# Recognizing a Mixed Surface on a VOC Domain Protein

A surface that combines nonpolar side chains, histidines and carboxylates poses a problem of matching. A binder must cover the nonpolar groups while offering hydrogen bonds or countercharges to the polar groups it takes out of water. Here the surface belongs to a VOC domain-containing protein from Actinomycetes, and its partner is a helical minibinder of 67 residues. All structures and binding effects described here are computed, not measured.

Target sequence: MRRLHHHTFTFPTGQEQRVRDFYGGLLGFDEIPKPPTMRPVGVWFRSNAVELHFIPDDNFVPNRLGHPAIIVEDLDALTAHLTSHQIRVEPDARLPGYRRFHTYDHCGNQIEFLQESEEAL

Starting binder: QTRSELLRTIESHRSSIAFLRRMLELAQRRRRRSGGEEGEEDDGEIRRLRAKIAKYEAMLAEALAQQ

The two are predicted to dock like this:
């Protein structure tokens, strides 16, 4: 195995704009076109090497535990930005060598953001 | 729109601009260290970040004009 190509989330059918507001608007991901050979549903995003796919699901239930973890260059800047929008962040120190927090998108999908600790450098 | 909603909109746009400006600064630092194909990818990111910042700056100016 070499690297992750993408992560796929589901979301409630009809909530595409909530997905766009969180990932495109708030997090600053670029929305990318789906290939014309794919079904014309859902939304795709990219930020550098991180690619996220969103598939609408009429029976959406948030995964209680399953989530992707995304390395960021400035965790403090992201924390300040999210908290200024009243988005709760759940920090912890349980992963050695990293600072991190978990959060939830507007649909209830869990996401982890992390940055290497300066002491580990 | 209420005054409270307008003030929240102004704060939201300022936060988005500050966040995107930090991301732009980091992208520019990477670009100075990159070359070849990596440099072209970094140039693309910089252009997209600048476009996003300009969009939020226009939205902020519109919101401030309604104050």
């Amino acid at each position: 195995m070499r690297r992750l190509h993408h992560h796929t989330f589901t979301f409630p059918t009809g909530q595409e704009q909530r997905v766009r507001d969180f990932y495109g608007g708030l997090l600053g991901f670029d929305e990318i076109p789906k290939p014309p050979t794919m079904r014309p549903v859902g939304v795709w995003f990219r930020s550098n090497a991180v690619e996220l796919h969103f598939i609408p699901d009429d029976n959406f239930v948030p995964n209680r535990l399953g989530h992707p973890a995304i390395i960021v260059e400035d965790l403090d800047a992201l924390t300040a930005h999210l908290t200024s929008h009243q988005i709760r962040v759940e920090p912890d120190a349980r992963l050695p060598g990293y600072r991190r927090f978990h959060t939830y998108d507007h649909c209830g999908n869990q996401i982890e953001f992390l940055q290497e600790s300066e002491e580990a450098l | 729109q209420t005054r409270s909603e307008l003030l929240r909109t102004i704060e939201s746009h300022r936060s988005s601009i500050a966040f995107l400006r930090r991301m732009l600064e980091l992208a520019q630092r990477r670009r100075r260290r990159s070359g070849g194909e990596e440099g072209e990818e970094d140039d693309g990111e910089i252009r997209r970040l600048r476009a996003k910042i300009a969009k939020y700056e226009a939205m902020l100016a519109e919101a401030l004009a309604q104050q």

In the starting design, the binder's first helix sets Phe19 against target Leu27, Ala77, Leu78 and His81. On one side, binder Ser12 hydrogen-bonds to target His85, and binder Ser15 to target His81 and Ser84. On the other, binder Arg22 pairs with target Asp74, while binder Leu26 and Arg30 meet target Glu73. From the second helix, Glu45 reaches target Asn48, and Arg48 and Lys52 pair with target Asp30. Each variant is made from the current lead, initially this design.

## 1. Binder positions 19, 30 and 45

Where phenylalanine 19 is changed to glutamine, arginine 30 to tyrosine and glutamate 45 to arginine, predicted affinity falls steeply, and the starting design stays. No reliable binding geometry emerges. Trading a ring in a largely nonpolar patch for an amide is plausibly costly, but the partners of target Glu73 and Asn48 change too.

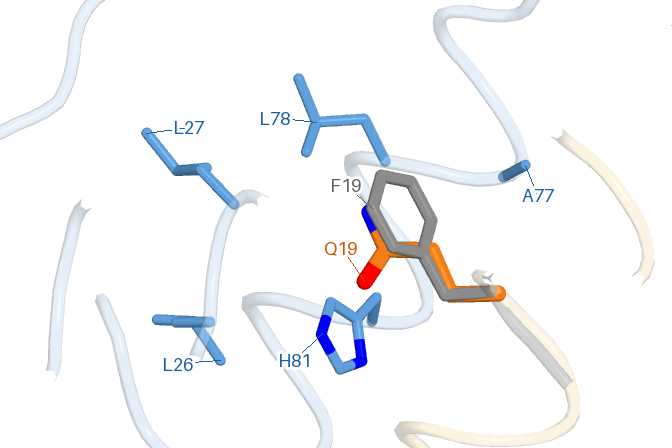
Phenylalanine 19 to glutamine, overlaid on the earlier pose, with the old side chain gray, the new one orange and target residues, including Leu27, Leu78 and His81, blue. In every panel, a dashed line is a polar contact in that particular model; a bond that most other predictions lack is treated as absent in the text.

## 2. Binder positions 11 and 20

The variant with glutamate 11 to isoleucine and leucine 20 to phenylalanine looks, in prediction, like a better binder than the current lead. Both edits carry forward.

Neither original residue holds a steady target contact. Now Phe20 rests against target Leu27 and Gly28, while Ile11 grazes target Ser84. Binder Tyr56 gains a hydrogen bond to the target backbone at Gly25, although binder Ser15 and Lys52 each lose a backbone hydrogen bond. Glycine leaves the main chain accessible to a flat ring, which may explain the gain, but neither edit is tested alone.

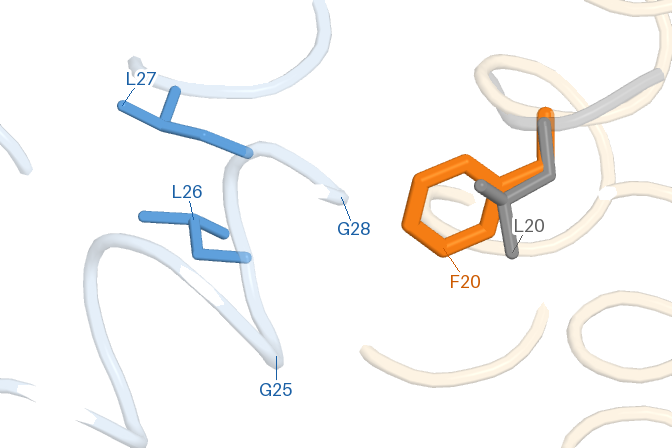
Leucine 20 to phenylalanine, beside target Leu27 and Gly28.

## 3. Binder positions 16 and 34

With serine 16 to arginine and serine 34 to alanine, computed binding comes out about equal to that of the current lead, and neither edit is kept. Binder Ser16 only brushes target His81 and His85, whereas Arg16 lies against His81. The bond from binder Tyr56 to target Gly25 disappears, perhaps offsetting the added contact. Position 34, in the binder's loop, engages the target in neither form.

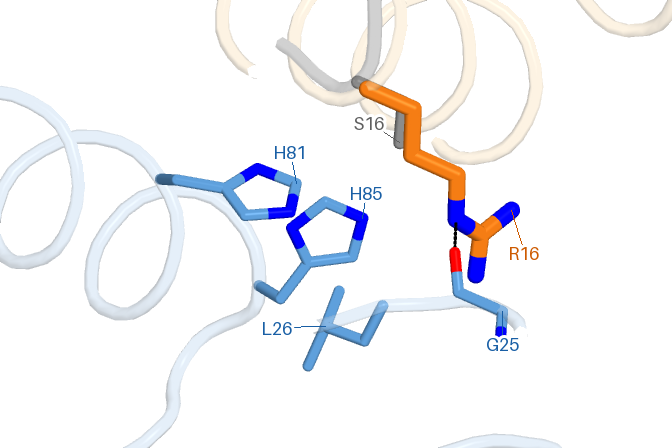
Serine 16 to arginine, with target Gly25, His81 and His85.

## 4. Binder positions 12, 19, 30 and 52

Where serine 12 goes to asparagine, phenylalanine 19 to lysine, arginine 30 to histidine and lysine 52 to serine, modelled affinity drops sharply. The lead is unchanged.

The binder adopts a different pose. Its residue 12 moves from target His85 to Asn48, and its Lys19 pairs with target Glu73, away from the phenylalanine's site at Ala77, Leu78 and His81. The cost of burying a charge may contribute to the shift.

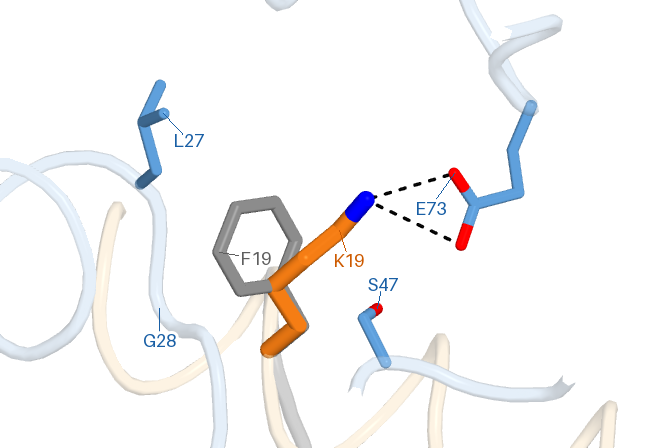
Phenylalanine 19 to lysine, with the old binder overlaid on the new pose near target Leu27, Gly28 and Glu73.

## 5. Binder positions 8, 30 and 56

The variant with arginine 8 to threonine, arginine 30 to threonine and tyrosine 56 to leucine is predicted to be a far worse binder and is set aside. None of the new residues holds a target contact. Threonine seems too short to reach target Glu73 and cannot form a salt bridge, while leucine has no hydroxyl for target Gly25. A faint contact from binder Arg8 to target Gln86 also goes.

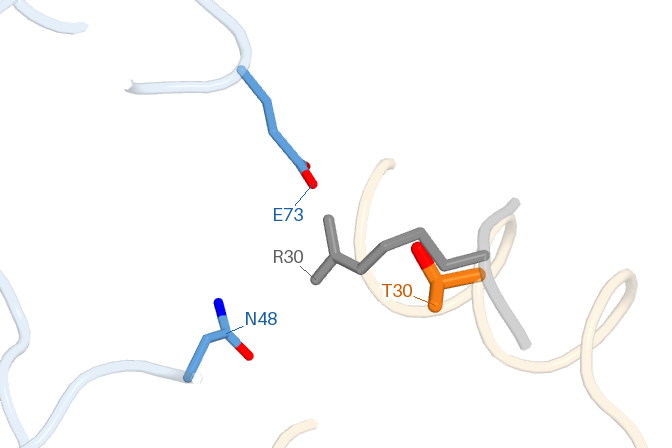
Arginine 30 to threonine, with target Asn48 and Glu73.

## 6. Binder positions 22 and 48

With arginine 22 to lysine and arginine 48 to tyrosine, predicted binding comes out weaker than for the current lead, which stands. Binder Lys22 preserves the salt bridge to target Asp74. Binder Tyr48 spreads over target Gly28, Phe29 and Asp30 and hydrogen-bonds to the Phe29 backbone, but Asp30 loses its salt bridges to both binder positions 48 and 52. The added packing apparently does not repay the lost charge pairing.

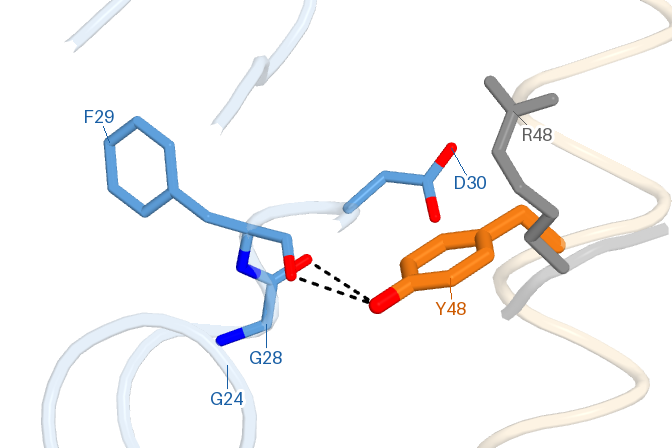
Arginine 48 to tyrosine, with target Gly28, Phe29 and Asp30.

## 7. Binder positions 11, 16, 20 and 26

Where isoleucine 11 is changed to valine, serine 16 to aspartate, phenylalanine 20 to alanine and leucine 26 to lysine, computed affinity plunges, and the edits are discarded. The binder cannot be placed with confidence. Removing the ring that covers target Leu27 and Gly28 is one possible cause, and bringing a carboxylate toward the interface is another.

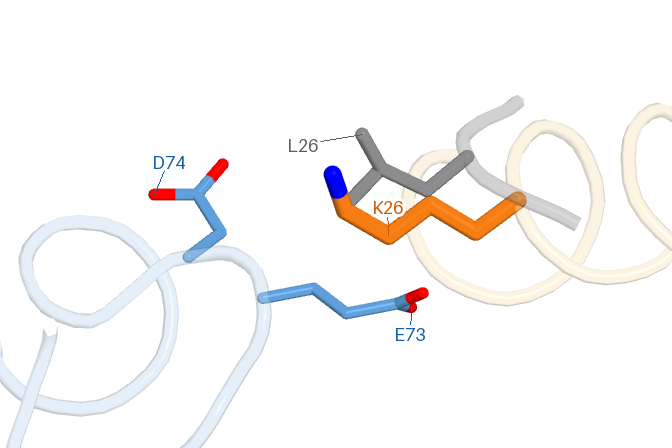
Binder leucine 26 to lysine, with target Glu73 and Asp74.

## 8. Binder positions 15, 20 and 48

The variant with serine 15 to glutamine, phenylalanine 20 to arginine and arginine 48 to lysine is modelled as a much poorer binder, so the current lead remains. Its position on the target is uncertain. Glutamine may be too long to reproduce serine's bonds to target His81 and Ser84, and arginine puts a charge where a ring meets target Leu27.

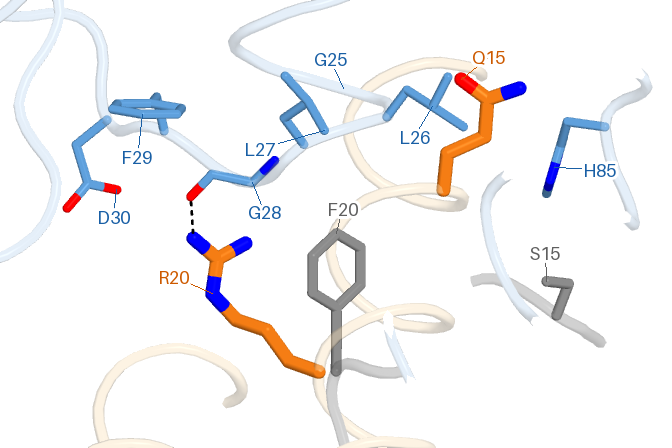
Phenylalanine 20 to arginine and serine 15 to glutamine, with target Leu27, Gly28 and His85.

## 9. Binder positions 11 and 45

With isoleucine 11 to phenylalanine and glutamate 45 to arginine, modelled binding comes out weaker, and neither edit is retained. Binder Phe11 makes fuller contact with target Ser84. Binder residue 45 trades its hydrogen bond to target Asn48 for a salt bridge to target Asp30, but binder Lys52 loses its own bridge there. The new cation seems to displace an existing partner instead of adding one.

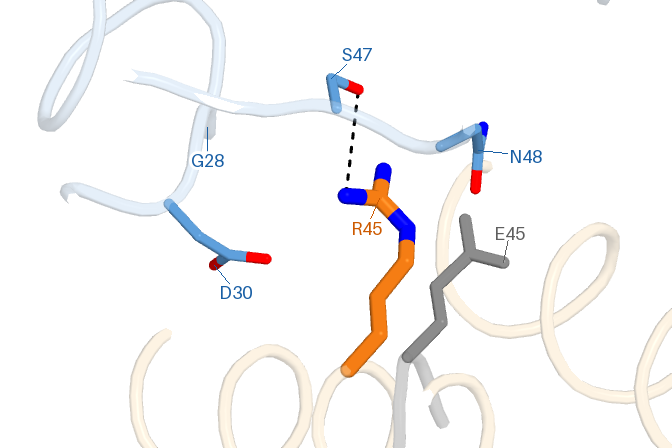
Glutamate 45 to arginine, with target Asp30 and Asn48.

## 10. Binder positions 16, 17, 34 and 56

Where serine 16 goes to arginine, isoleucine 17 to valine, serine 34 to alanine and tyrosine 56 to glutamine, predicted affinity climbs. This variant becomes the current lead.

Binder Arg16 lies against target His81 and takes over the hydrogen bond to the target Gly25 backbone from binder Tyr56. The other new residues make no lasting target contact. Since the edits at 16 and 34 are neutral together in variant 3, the gain appears to require Val17, Gln56 or both. Removing the tyrosine may give arginine access to the backbone.

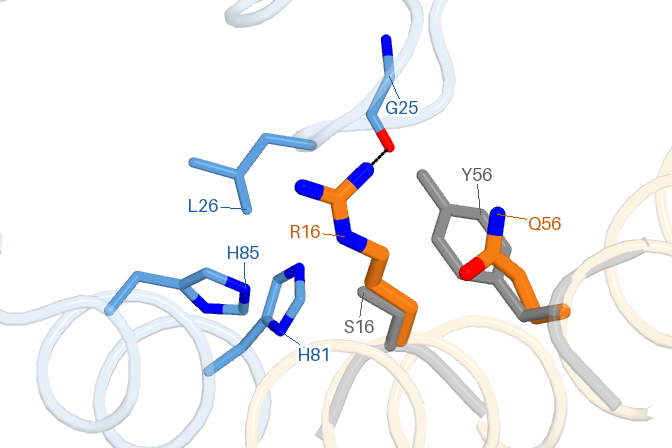
Serine 16 to arginine and tyrosine 56 to glutamine, with target Gly25 and His81.

## 11. Binder positions 16, 19 and 52

The variant with arginine 16 to threonine, phenylalanine 19 to arginine and lysine 52 to aspartate looks, by computation, like a far worse binder and is dropped. Without a dependable pose, the causes can only be inferred. The side chain reaching target Gly25 is shortened, a cation faces the nonpolar patch, and a partner of target Asp30 acquires a repelling charge.

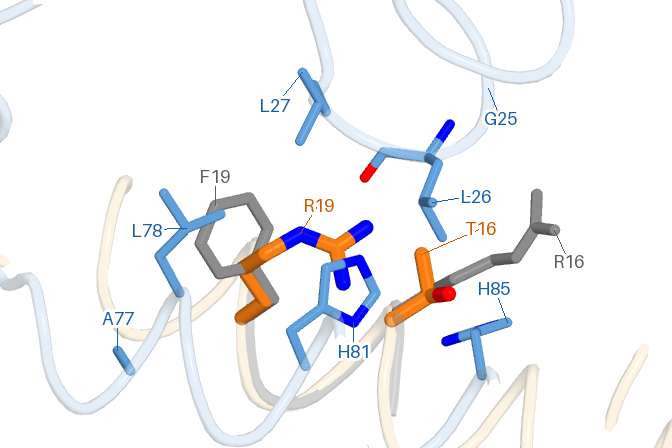
Phenylalanine 19 to arginine and arginine 16 to threonine, overlaid on the earlier pose near target Gly25, Leu78 and His81.

## 12. Binder positions 12 and 16

With serine 12 to leucine and arginine 16 to leucine, predicted binding comes out far weaker, and the current lead holds. Binder Leu12 scarcely reaches target His85, and binder Leu16 settles against target Leu26. The hydrogen bonds to target His85 and Gly25 from these positions vanish, as does that from binder Ser15 to target Ser84. Nonpolar bulk seems a poor substitute for this polar network.

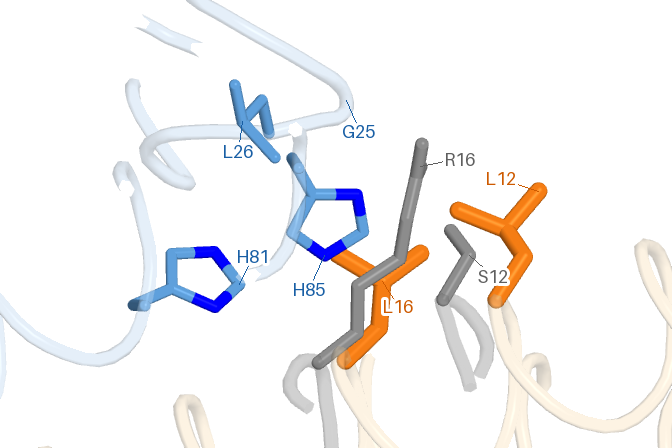
Arginine 16 to leucine and serine 12 to leucine, with target Gly25, Leu26, His81 and His85.

## 13. Binder positions 12, 26, 30 and 48

Where serine 12 is changed to asparagine, leucine 26 to arginine, arginine 30 to valine and arginine 48 to glutamate, expected affinity falls a long way, and nothing carries forward. No well-defined complex results. The edits remove cations paired with target Glu73 and Asp30, and binder Glu48 could repel the latter.

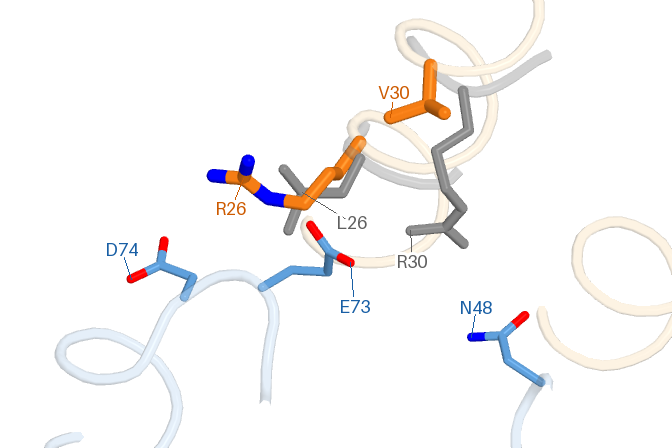
Binder leucine 26 to arginine and arginine 30 to valine, with target Asn48, Glu73 and Asp74.

## 14. Binder positions 39, 42 and 53

The variant with glycine 39 to alanine, aspartate 42 to isoleucine and isoleucine 53 to valine is predicted to be a better binder and becomes the current lead. All three positions lie in the second helix without steady target contact before or after, so contacts do not explain the gain. Alanine favors helices more than glycine does, making a steadier fold one untested possibility.

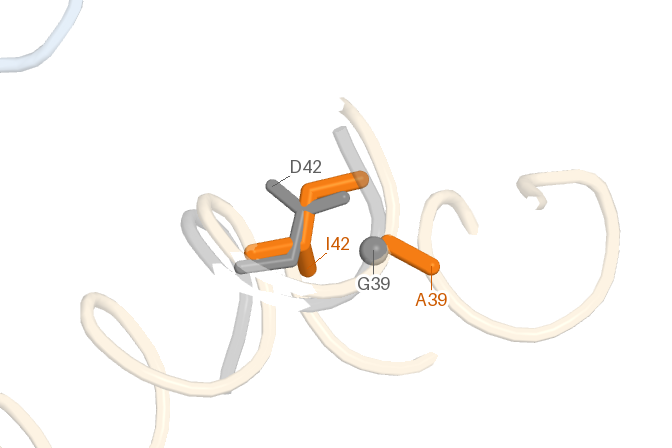
Glycine 39 to alanine and aspartate 42 to isoleucine, with no target residue near enough to show.

## 15. Binder positions 22, 23, 45 and 48

With arginine 22 to glutamine, methionine 23 to phenylalanine, glutamate 45 to lysine and arginine 48 to asparagine, computed binding comes out much weaker, leaving the current lead in place. The docking is unresolved. Neutral amides cannot reproduce the salt bridges to target Asp74 and Asp30, a plausible cost, though the other two edits may contribute.

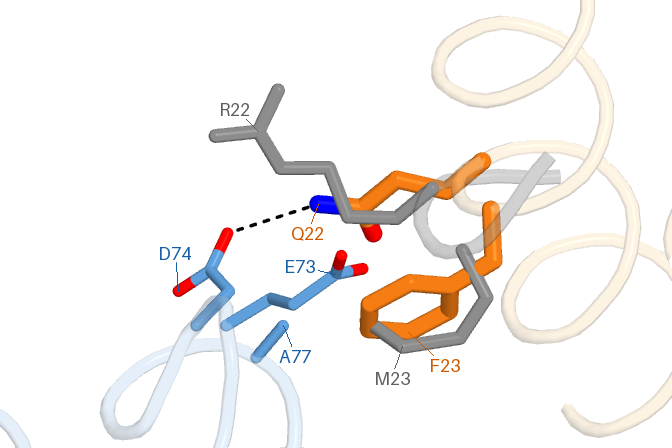
Arginine 22 to glutamine and methionine 23 to phenylalanine, with target Glu73, Asp74 and Ala77.

## 16. Binder positions 16, 19 and 30

Where arginine 16 goes to asparagine, phenylalanine 19 to methionine and arginine 30 to serine, modelled affinity declines steeply, and the edits are not kept. Binder Met19 still covers target Ala77, Leu78 and His81 but misses Leu27. Binder Asn16 bonds to target His85 instead of Gly25, and binder Ser30 only skims target Glu73, with no salt bridge. The penalty may be spread over all three sites.

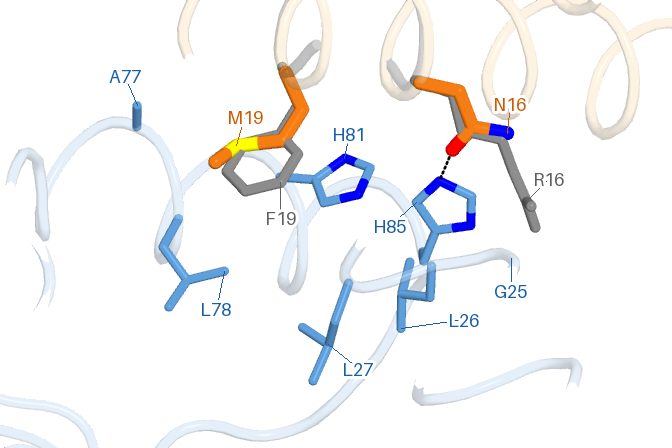
Phenylalanine 19 to methionine and arginine 16 to asparagine, with target Leu27, Leu78, His81 and His85.

## 17. Binder positions 15, 26 and 30

The variant with serine 15 to glycine, leucine 26 to tyrosine and arginine 30 to threonine is expected to be a far worse binder than the current lead, which stays. Binder Tyr26 contacts target Asp74 as well as Glu73. However, the hydrogen bonds from position 15 to target His81 and Ser84 are gone, along with the salt bridge to Glu73. Broader packing again seems unable to replace polar partners.

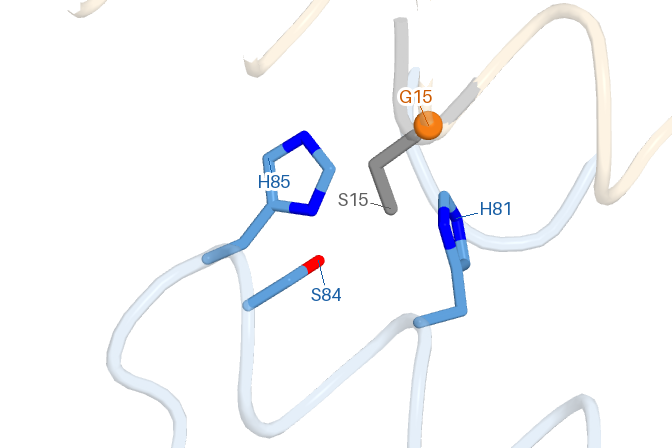
Serine 15 to glycine, with target His81, Ser84 and His85.

## 18. Binder positions 11, 15, 20 and 30

With isoleucine 11 to tryptophan, serine 15 to asparagine, phenylalanine 20 to leucine and arginine 30 to leucine, predicted binding comes out far weaker, and the variant is set aside. No trustworthy pose is found. The binder gives up its hydroxyl for target His81 and Ser84, its ring over target Gly28 and its charge beside target Glu73, any of which could matter.

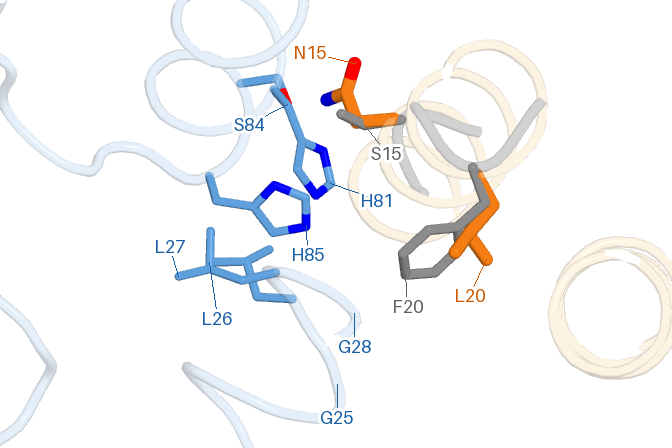
Serine 15 to asparagine and phenylalanine 20 to leucine, overlaid on the earlier pose near target Gly28, His81 and Ser84.

## What the target asks of a binder

The best design is variant 14, which includes the edits of variants 2 and 10. It is predicted to bind far better than the starting design, with a confidently modelled interface.

Final binder: QTRSELLRTIISHRSRVAFFRRMLELAQRRRRRAGGEEAEEIDGEIRRLRAKVAKQEAMLAEALAQQ

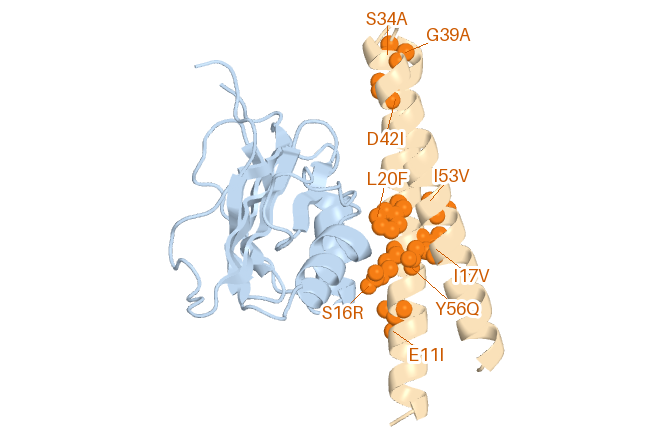
The final complex, with the target pale blue, the binder pale orange and side chains that differ from the start as orange spheres.

The predictions favor an aromatic center on the binder's first helix: Phe19 against target Leu27, Ala77, Leu78 and His81, and Phe20 over target Gly28. Beside it, they favor small hydroxyl side chains at binder positions 12 and 15 for target His81, Ser84 and His85. Binder Arg16 reaches the target Gly25 backbone when accompanied by Val17 and Gln56.

Around this center, the favored designs answer the target's carboxylates with cations: binder Arg22 for Asp74, Arg30 for Glu73, and Arg48 and Lys52 for Asp30. Binder Leu26 adds packing against target Glu73, and binder Glu45 hydrogen-bonds to target Asn48.

The predictions disfavor variants that put a polar or charged residue at binder position 19, remove the ring at 20, place leucines at 12 and 16, or give up salt bridges, even in exchange for more packing. Because every variant combines edits, these preferences are better supported as a pattern than at any single position.